# Tuning an antibody against RNA polymerase subunit omega

The target is DNA-directed RNA polymerase subunit omega from Campylobacterales.

Target sequence: MDTLRTEEIAAKALKRVHNDRYLLASLIFERVKELGEGAKPLVDMDVKTYKLPDIAMREIAEGKVELTSIEDRE

Starting antibody Fv, numbered sequentially along each chain: VH: QVQLVQSGAEVVKPGASVKVSCKASGYTFDFHILHWVRQAPGQGLEWIGSIIVDFGIPNYAQKFQGRATLTVDTSISTAYMELSRLRSDDTAVYYCTRFSGKYGFYFDVWGKGTTVTVSS VL: DIVMTQTPLSLSVTPGQPASISCKSSQSLQNSYGINYFSWYLQKPGQSPQSLIYKVSDRASGVPDRFSGSGSGTDFTLKISRVEAEDVGVYYCGQSYRLPLTFGSGTKVEIK

In silico complex, binder last:
């Protein structure tokens, strides 16, 4: 059950980044750091219950992460 | 005890491929991001790429894009790094290392390394 | 890519004396929350690298308090208050702020 939902979420997140796996991995890397430092999840998932990469993936899949704002960090 | 156990040394010819394994034990494999780092003889550390284990999604340094392939088999808690079209300057020790989990942002566990020698 | 410039390239230290290693990044490693994604690693002879310091100043598990880190933004320093024989090896700085992850060229620390 969780494996099937995981694949669906990943596919949705990948579509959000126009199938750019490098960008997807970079966004997850950045967001996992923020969540680990105490940032509030942007989805209804508790950091004590869920894996941080799963929270980040869900946030991207639901369009909660701005692609332009990540590029602006340079 | 947390461990990353790597496959043994490889001697390969230029143009060939090599596949290094990294078996994890003592922790929940799919909770972490796994990274691969190499070190040429007498040189510093070079990041090859990472894989988000739970999703099987890799990321690569630009230098290795198209030559490196990172995969995982979660049923046996094992990660793999394959490097193709090897050159003499790919001779190095290849490490798998995990990025620390929920609250850390550093490499807290390292494999012992796999020496890959590319020899004509 | 963020370039990490490490100085000196080598140190020869009398046992019990202090040592200091500098690392500079080509861009700030500080996020909007003030956290610097900067670490120090030690590679002892014949071993894998091991984490020494993370987030600039936090010691990894089991690291003695004679190791201290300081700095912010682009300038970072590792200090060893009294160098011991087991401290020999190559020290690397590294950033985990942006992919690709990058490291300094290393500082070899020896006992004279």
């Amino acid at each position: 059950m969780d494996t099937l939902r995981t694949e669906e979420i990943a596919a949705k997140a990948l579509k959000r980044v126009h199938n750019d796996r490098y960008l997807l991995a970079s966004l997850i890397f950045e967001r996992v750091k923020e969540l680990g430092e105490g940032a509030k999840p942007l989805v209804d998932m508790d950091v004590k219950t869920y894996k941080l990469p799963d929270i980040a993936m869900r946030e991207i899949a639901e369009g909660k992460v701005e692609l332009t704002s990540i590029e602006d960090r340079e | 005890q947390v461990q990353l156990v790597q496959s043994g040394a490889e001697v390969v010819k230029p143009g060939a491929s090599v596949k290094v394994s990294c078996k994890a034990s003592g922790y929940t494999f799919d909770f972490h991001i796994l990274h691969w780092v190499r070190q040429a003889p007498g040189q510093g550390l070079e990041w090859i790429g990472s894989i988000i284990v739970d999703f099987g999604i890799p990321n690569y340094a630009q230098k290795f894009q198209g030559r490196a392939t990172l995969t995982v088999d979660t049923s046996i808690s094992t990660a793999y790094m394959e490097l193709s079209r090897l050159r003499s300057d790919d001779t190095a020790v290849y490490y798998c290392t995990r990025f620390s989990g929920k609250y850390g942002f550093y490499f807290d566990v390292w494999g012992k390394g796999t020496t890959v020698t590319v020899s004509s | 890519d963020i370039v990490m410039t490490q100085t000196p390239l080598s140190l020869s230290v009398t046992p019990g004396q202090p040592a200091s290693i500098s690392c500079k990044s080509s861009q700030s490693l500080q996020n909007s929350y003030g956290i610097n994604y900067f670490s120090w690693y030690l590679q002892k002879p014949g071993q894998s690298p091991q984490s020494l310091i993370y987030k600039v100043s936090d010691r990894a598990s089991g690291v003695p308090d004679r190791f201290s880190g300081s700095g912010s933004g682009t300038d970072f320093t590792l200090k060893i208050s009294r160098v011991e024989a087991e401290d020999v090896g190559v020290y690397y700085c590294g950033q985990s702020y942006r992919l690709p992850l990058t490291f300094g060229s290393g500082t070899k620390v020896e006992i004279k």

Every structure and binding outcome here is a computed prediction, not a measurement.

## Step 1: Heavy Ile52 and Phe105, light Lys55 and Leu101

This variant combines heavy Ile52 to Phe, heavy Phe105 to Val, light Lys55 to Arg and light Leu101 to Tyr. Set against the starting design, our current lead, it is predicted to be a weaker binder.

In the lead, heavy Ile52 rests against target Ala25, Ile28 and Pro53, heavy Phe105 covers target Val32, Lys33 and Glu37, and light Leu101 meets target Phe29. Light Lys55 only grazes target Glu37. The variant cannot be placed reliably on the target. Resizing three packing residues may spoil the fit, but no single mutation can be blamed.

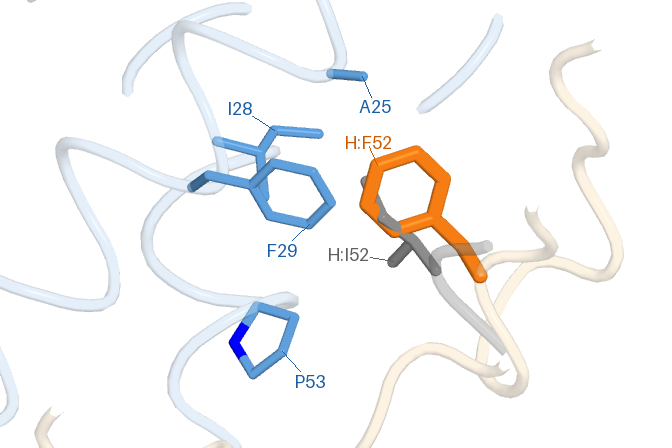
Heavy Ile52 to Phe, with the old side chain in gray, the new one in orange, and target Ala25, Ile28, Phe29 and Pro53 in blue. These views use one predicted model apiece and draw its polar contacts as dashes; the discussion ignores those that don't recur across predictions.

## Step 2: Heavy Phe105

Applied to the current lead, heavy Phe105 to Arg is predicted to disfavor binding. No dependable binding geometry emerges. The ring normally lies across target Val32, Lys33 and Glu37, and although arginine could pair with the glutamate, its charge probably sits poorly beside the valine and lysine.

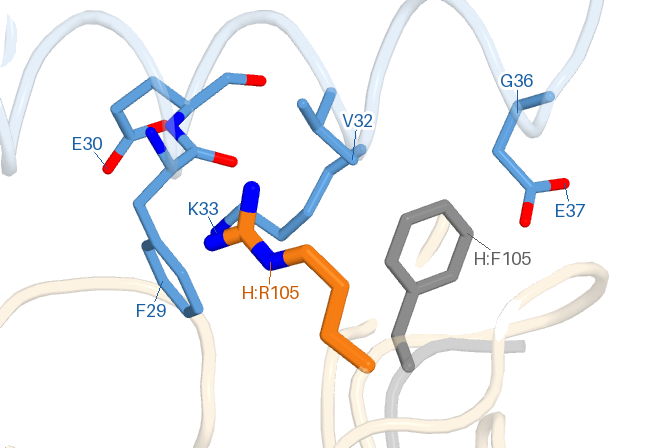
Heavy Phe105 to Arg, overlaid on the earlier pose, near target Val32, Lys33 and Glu37.

## Step 3: Heavy Asp30, Asp54, Pro58 and Phe105

Should the heavy chain take Asp30 to Asn, Asp54 to Ser, Pro58 to Tyr and Phe105 to Leu, recognition of the target is expected to deteriorate.

Both aspartates form salt bridges with target Lys51, which neutral replacements cannot do. Heavy Pro58 only skims target Arg21 and Ala25, while heavy position 105 again loses its ring. The modelled complex is uncertain, so lost charge and lost packing both remain possible causes.

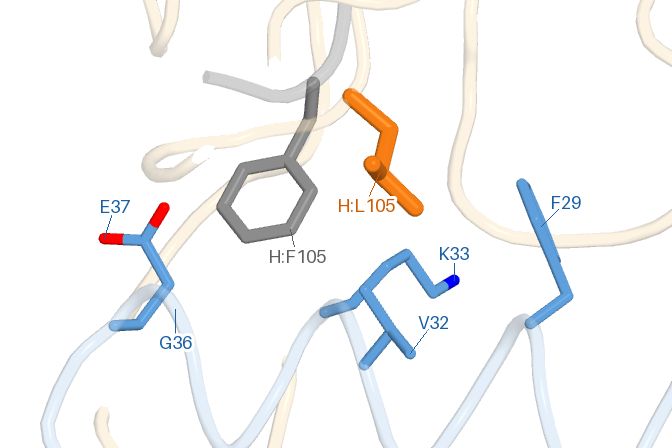
Heavy Phe105 to Leu near target Val32, Lys33 and Glu37.

## Step 4: Light Leu101

The light Leu101 to Arg variant shows poorer predicted binding. Leucine gives target Phe29 a nonpolar partner, and with arginine the antibody finds no convincing position. Burying a long, charged side chain beside that ring is probably costly.

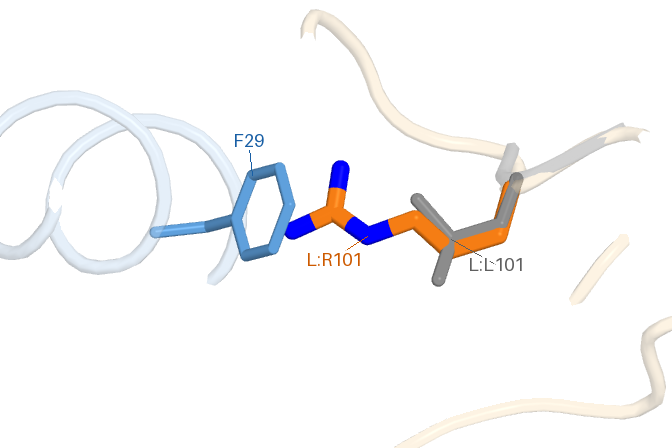
Light Leu101 to Arg, overlaid on the earlier pose, beside target Phe29.

## Step 5: Light Ser96

With light Ser96 to Ala, the modelled grip on the target is no tighter or looser than before. Both residues hydrogen-bond to target Lys33 through their own backbone, which likely explains why the hydroxyl is dispensable. The lead keeps serine.

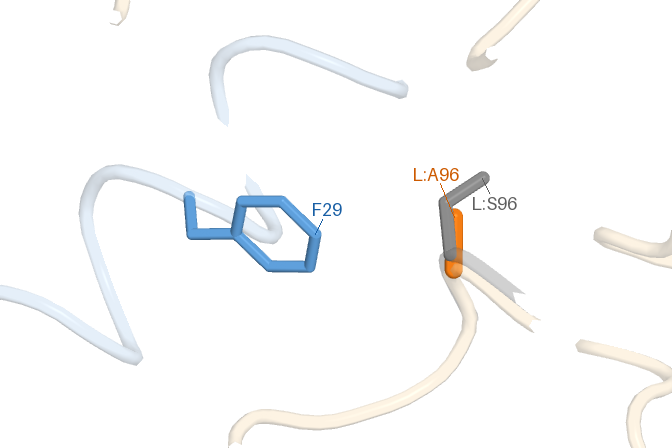
Light Ser96 to Ala near target Phe29.

## Step 6: Heavy Phe105 and light Tyr33

The variant with heavy Phe105 to Tyr and light Tyr33 to His, set against the current lead, is predicted to be an equivalent binder.

Heavy Tyr105 still leans on target Glu37, though it no longer packs against target Val32 or Lys33. Light Tyr33 has only glancing contact with target Glu34 and Ala39, and histidine makes no consistent contact. Neither mutation is kept.

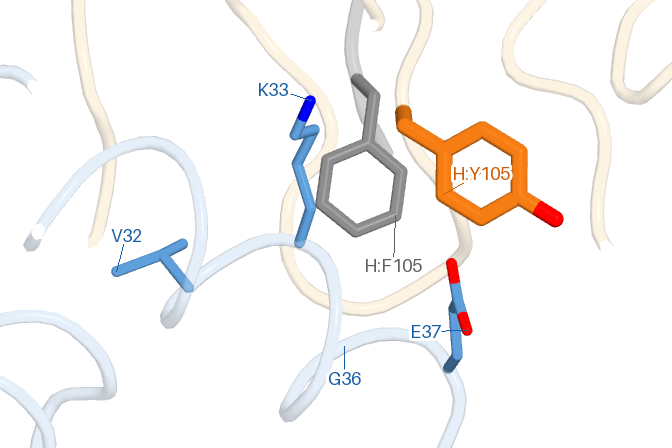
Heavy Phe105 to Tyr near target Val32, Lys33, Gly36 and Glu37.

## Step 7: Heavy Ile57

Applied to the current lead, heavy Ile57 to Tyr disfavors binding in the prediction. Isoleucine just reaches target Arg21, Leu24 and Met57. The variant yields no trustworthy structure of the complex, but a rigid phenol ring may simply be too large for this space.

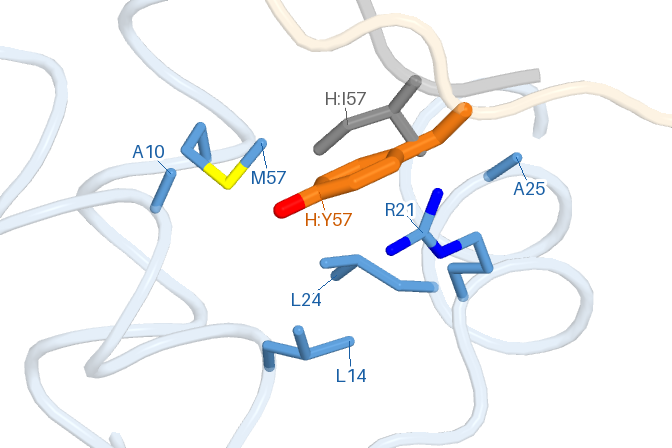
Heavy Ile57 to Tyr near target Arg21, Leu24, Ala25 and Met57.

## Step 8: Heavy Phe105

Should heavy Phe105 to Tyr be made alone, recognition is expected to continue unaltered. Tyrosine retains the packing against target Val32 and Lys33, trading that on target Glu37 for hydrogen bonds to the backbone of target Lys33 and Gly36. Either ring appears to serve, and the extra bonds bring no net gain. Phenylalanine stays.

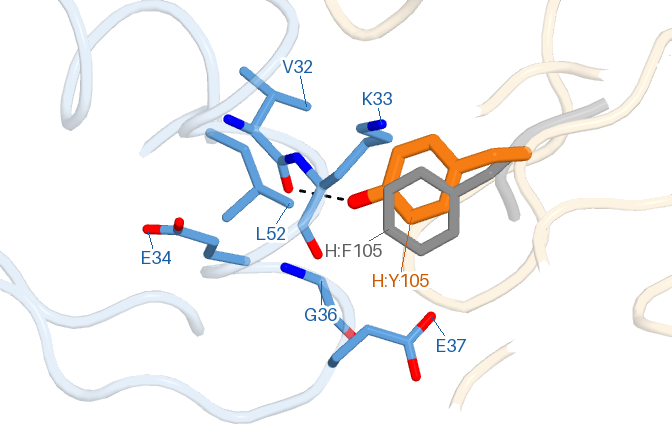
Heavy Phe105 to Tyr with target Val32, Lys33, Gly36 and Glu37.

## Step 9: Heavy Asp30, Phe31 and Lys102, light Arg98

The variant carrying heavy Asp30 to Asn, heavy Phe31 to Ile, heavy Lys102 to Tyr and light Arg98 to Gln shows poorer computed binding.

In the lead, heavy Asp30 and Phe31 engage target Lys51, while heavy Lys102 contacts target Leu52 and the backbone of target Val47. Light Arg98 pairs with target Glu30 and also meets target Arg73. Losing the salt bridges to target Lys51 and Glu30 is a plausible cause, though the variant's placement is too uncertain to confirm it.

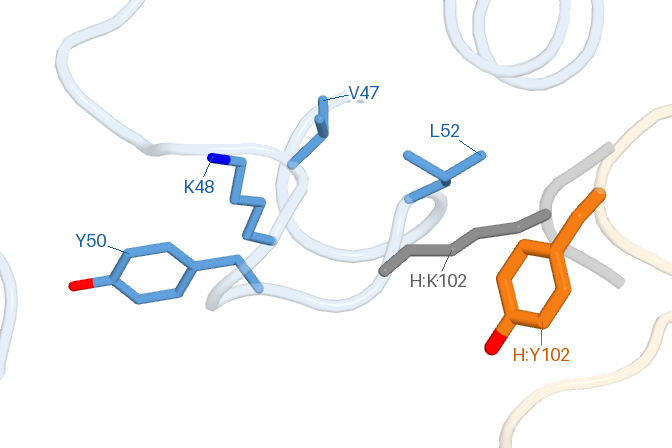
Heavy Lys102 to Tyr near target Val47, Lys48, Tyr50 and Leu52.

## Step 10: Heavy Asn59

After heavy Asn59 to Asp, the predicted grip is looser than before. Asparagine nestles against target Tyr22 and Ala25, whereas the variant has no well-defined binding mode. The two side chains are nearly the same size, so the likely problem is the added charge or the lost hydrogen-bond donor.

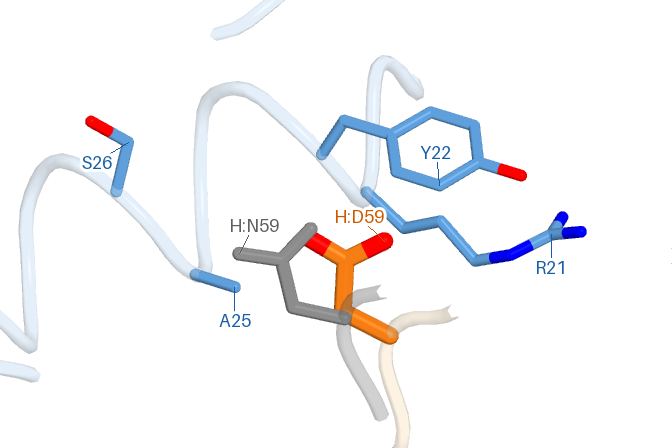
Heavy Asn59 to Asp near target Arg21, Tyr22, Ala25 and Ser26.

## Step 11: Light Tyr33

The light Tyr33 to Lys variant is predicted to be a stronger binder than the current lead, and replaces it.

Tyrosine brushes target Glu34 and Ala39, and lysine brushes only the alanine, so direct contacts do not explain the gain. One possibility is longer-range attraction to target Glu34 and Glu37, which the mostly neutral histidine of step 6 would not supply.

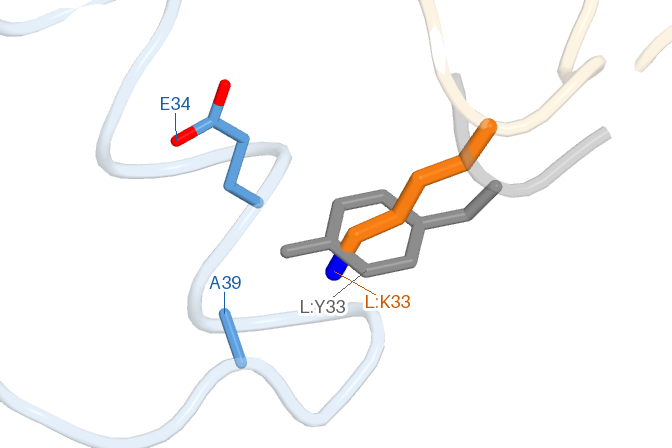
Light Tyr33 to Lys near target Glu34 and Ala39.

## Step 12: Heavy Phe31 and Phe99

Applied together, heavy Phe31 to Trp and heavy Phe99 to Asp are predicted to be binding-neutral.

Tryptophan holds on to target Lys51 and adds target Tyr50, while aspartate gives up most of the contact with target Phe29. Elsewhere, heavy Ile52 and Phe55 gain packing against target Pro53, as does heavy Phe105 against target Val32. Gains and losses may cancel, and the lead is unchanged.

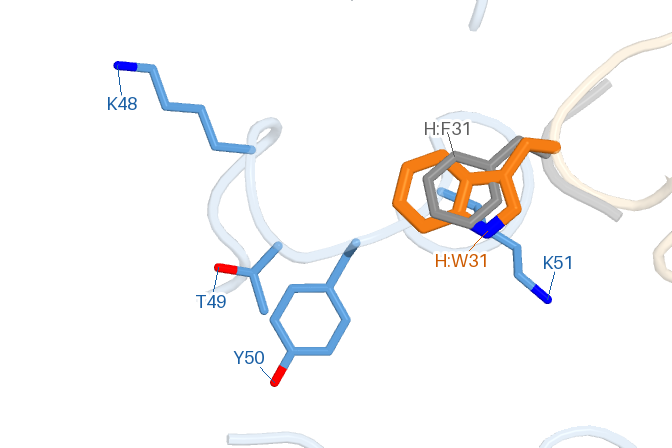
Heavy Phe31 to Trp near target Tyr50 and Lys51.

## Step 13: Heavy Ile57

Should heavy Ile57 to Val be made, recognition is expected to deteriorate. In the current lead, isoleucine lightly touches target Ala10, Leu24 and Met57, and valine is similarly tenuous against target Arg21, Leu24 and Met57. These contacts explain little, but valine may underfill a space that tyrosine overfills.

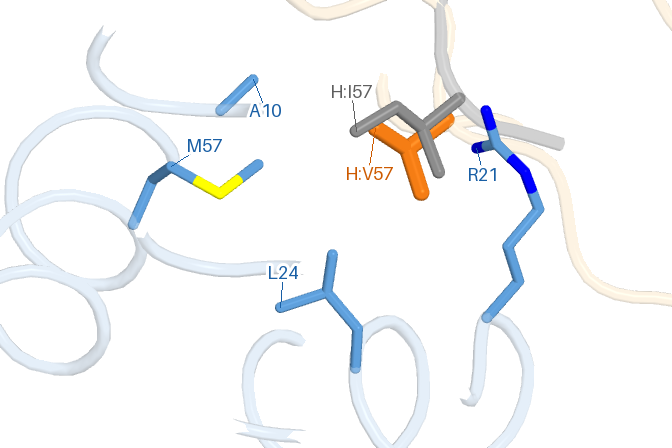
Heavy Ile57 to Val near target Ala10, Arg21, Leu24 and Met57.

## Step 14: Light Arg98 and Pro100

The variant with light Arg98 to His and light Pro100 to Leu shows poorer predicted binding.

Histidine loses the salt bridge to target Glu30 and merely grazes target Phe29. Leucine sits more fully against target Tyr22 than proline does, and light Leu99 picks up target Ala25. The added packing may fail to repay the lost charge pair, although removing proline could also loosen the loop.

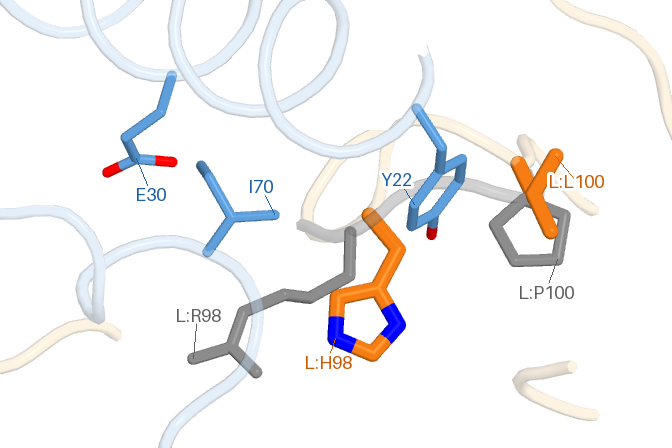
Light Arg98 to His and Pro100 to Leu with target Tyr22, Glu30 and Ile70.

## Step 15: Heavy Ile57 and light Leu99

With heavy Ile57 to Leu and light Leu99 to Phe, the modelled grip is tighter than before, and both mutations enter the lead.

Where isoleucine hardly reaches the surface, heavy Leu57 settles against target Arg21, Leu24 and Ala25. Leucine branches farther from the backbone, which may put its bulk where there is room. Light Phe99 keeps target Phe29 and adds target Ser26, but loses a backbone hydrogen bond to target Tyr22. Heavy Asn59 now bonds to that tyrosine's backbone, and heavy Ile52 and Phe55 close on target Pro53. This step alone cannot divide the credit.

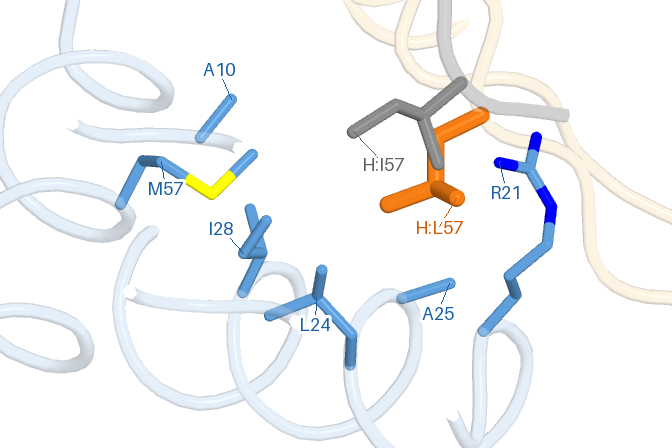
Heavy Ile57 to Leu near target Arg21, Leu24 and Ala25.

## Step 16: Heavy Asp30, Ile33 and Leu57, light Tyr37

This variant combines heavy Asp30 to Ser, heavy Ile33 to Leu, heavy Leu57 to Val and light Tyr37 to His. Set against the current lead, it is predicted to be a far weaker binder.

Heavy Ser30 reduces the salt bridge with target Lys51 to a hydrogen bond. Heavy Leu33 keeps target Phe29 but loses target Val32, and heavy Val57 retains only target Ala25. Heavy Ile52 lets go of that alanine, and heavy Asn59 loses its bond to target Tyr22. New hydrogen bonds, from light His37 to target Lys33 and Glu37 and from light Asn31 to target Glu37, apparently cannot compensate.

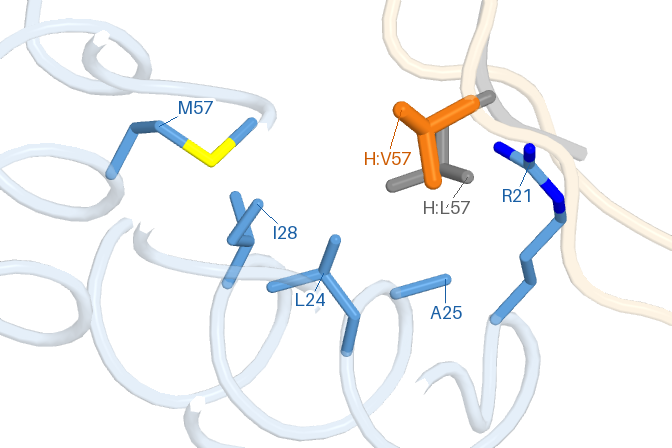
Heavy Leu57 to Val near target Arg21, Leu24 and Ala25.

## Step 17: Heavy Ile33 and Lys102, light Asn31 and Phe99

Applied to the current lead, heavy Ile33 to Phe, heavy Lys102 to Tyr, light Asn31 to Ser and light Phe99 to Leu are predicted to favor binding. All four are carried forward.

Heavy Lys102 by now only skims target Gly36, whereas tyrosine lies against target Val32, Leu52 and Pro53, a nonpolar patch suited to a ring. Heavy Phe33 offers target Phe29 and Val32 a broader face than isoleucine does. Light Ser31 hydrogen-bonds to target Glu37, where asparagine has no stable contact, and light Leu99 keeps target Ser26 and Phe29.

Nearby, heavy Phe105 shifts from target Glu37 to Val32, light Lys33 and Tyr37 move against that glutamate, and light Ser96 loses its bond to target Lys33. Better nonpolar coverage plausibly helps, but the credit belongs to the set: heavy Tyr102 also appears in the unsuccessful step 9.

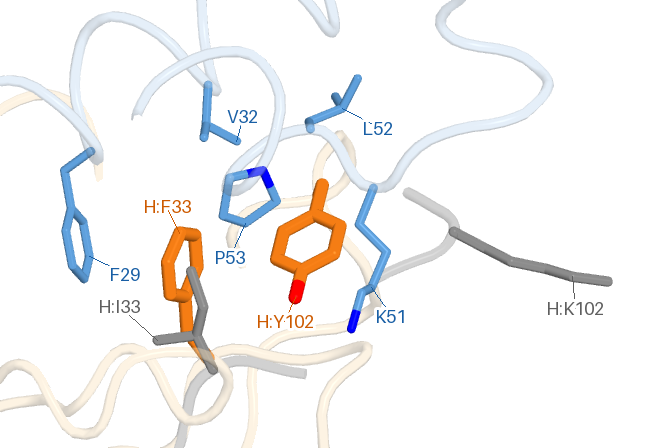
Heavy Lys102 to Tyr and Ile33 to Phe, with the old binder overlaid on the new pose, near target Phe29, Val32, Leu52 and Pro53.

## Step 18: Light Leu99

Should light Leu99 to Phe be made alone, recognition is expected to continue unaltered. Both side chains cover target Ser26 and Phe29, and leucine stays. This suggests that heavy Leu57 drives the gain in step 15, although the surrounding sequence differs.

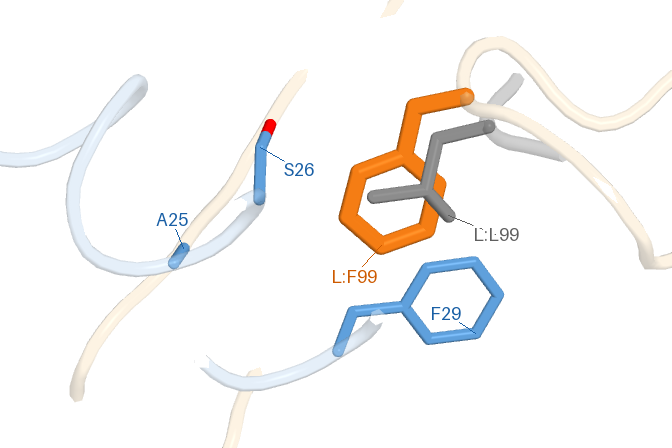
Light Leu99 to Phe near target Ala25, Ser26 and Phe29.

## The resulting design

The best design comes from step 17 and is predicted to bind far better than the start. It carries heavy Ile33 to Phe, Ile57 to Leu and Lys102 to Tyr, plus light Asn31 to Ser and Tyr33 to Lys.

Final sequence: VH: QVQLVQSGAEVVKPGASVKVSCKASGYTFDFHFLHWVRQAPGQGLEWIGSIIVDFGLPNYAQKFQGRATLTVDTSISTAYMELSRLRSDDTAVYYCTRFSGYYGFYFDVWGKGTTVTVSS VL: DIVMTQTPLSLSVTPGQPASISCKSSQSLQSSKGINYFSWYLQKPGQSPQSLIYKVSDRASGVPDRFSGSGSGTDFTLKISRVEAEDVGVYYCGQSYRLPLTFGSGTKVEIK

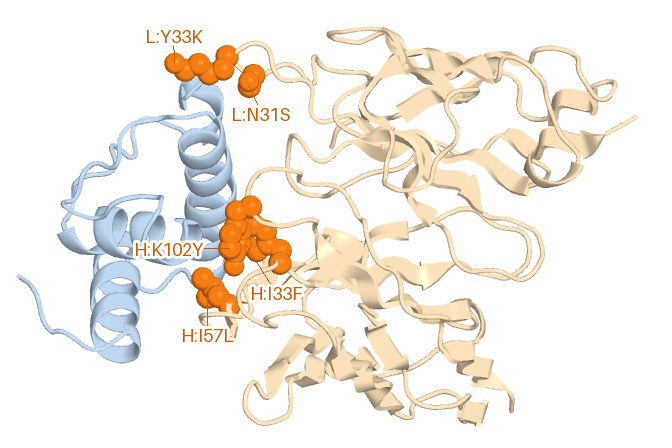
The final complex, with the target in pale blue, the antibody in pale orange and side chains that differ from the start as orange spheres.

## What this target wants from a binder

The predictions favor nonpolar coverage of the target's helical surface. Rings at heavy 33, 102 and 105 surround target Val32, with Phe or Tyr serving at 105. Heavy Phe33, heavy Phe99 and light Leu99 meet target Phe29, and Phe does equally well at light 99. Heavy Ile52 and Phe55 extend the cover to target Ile28, Pro53 and Met57. At heavy 57, beside target Leu24 and Ala25, leucine appears the best fit of those tried.

Around this core, they favor complementary polar groups: heavy Asp30 and Asp54 for target Lys51, light Arg98 for target Glu30, and neutral heavy Asn59 for target Tyr22 and Ser26. Near target Glu37, the best design places lysine at light 33 and hydroxyl groups at light 31 and 37.

They disfavor arginine at heavy 105 or light 101, aspartate at heavy 59, and valine or tyrosine at heavy 57. Every combination that removes one of the salt bridges also fares worse, and extra hydrogen bonds alone are no assurance of tighter predicted binding.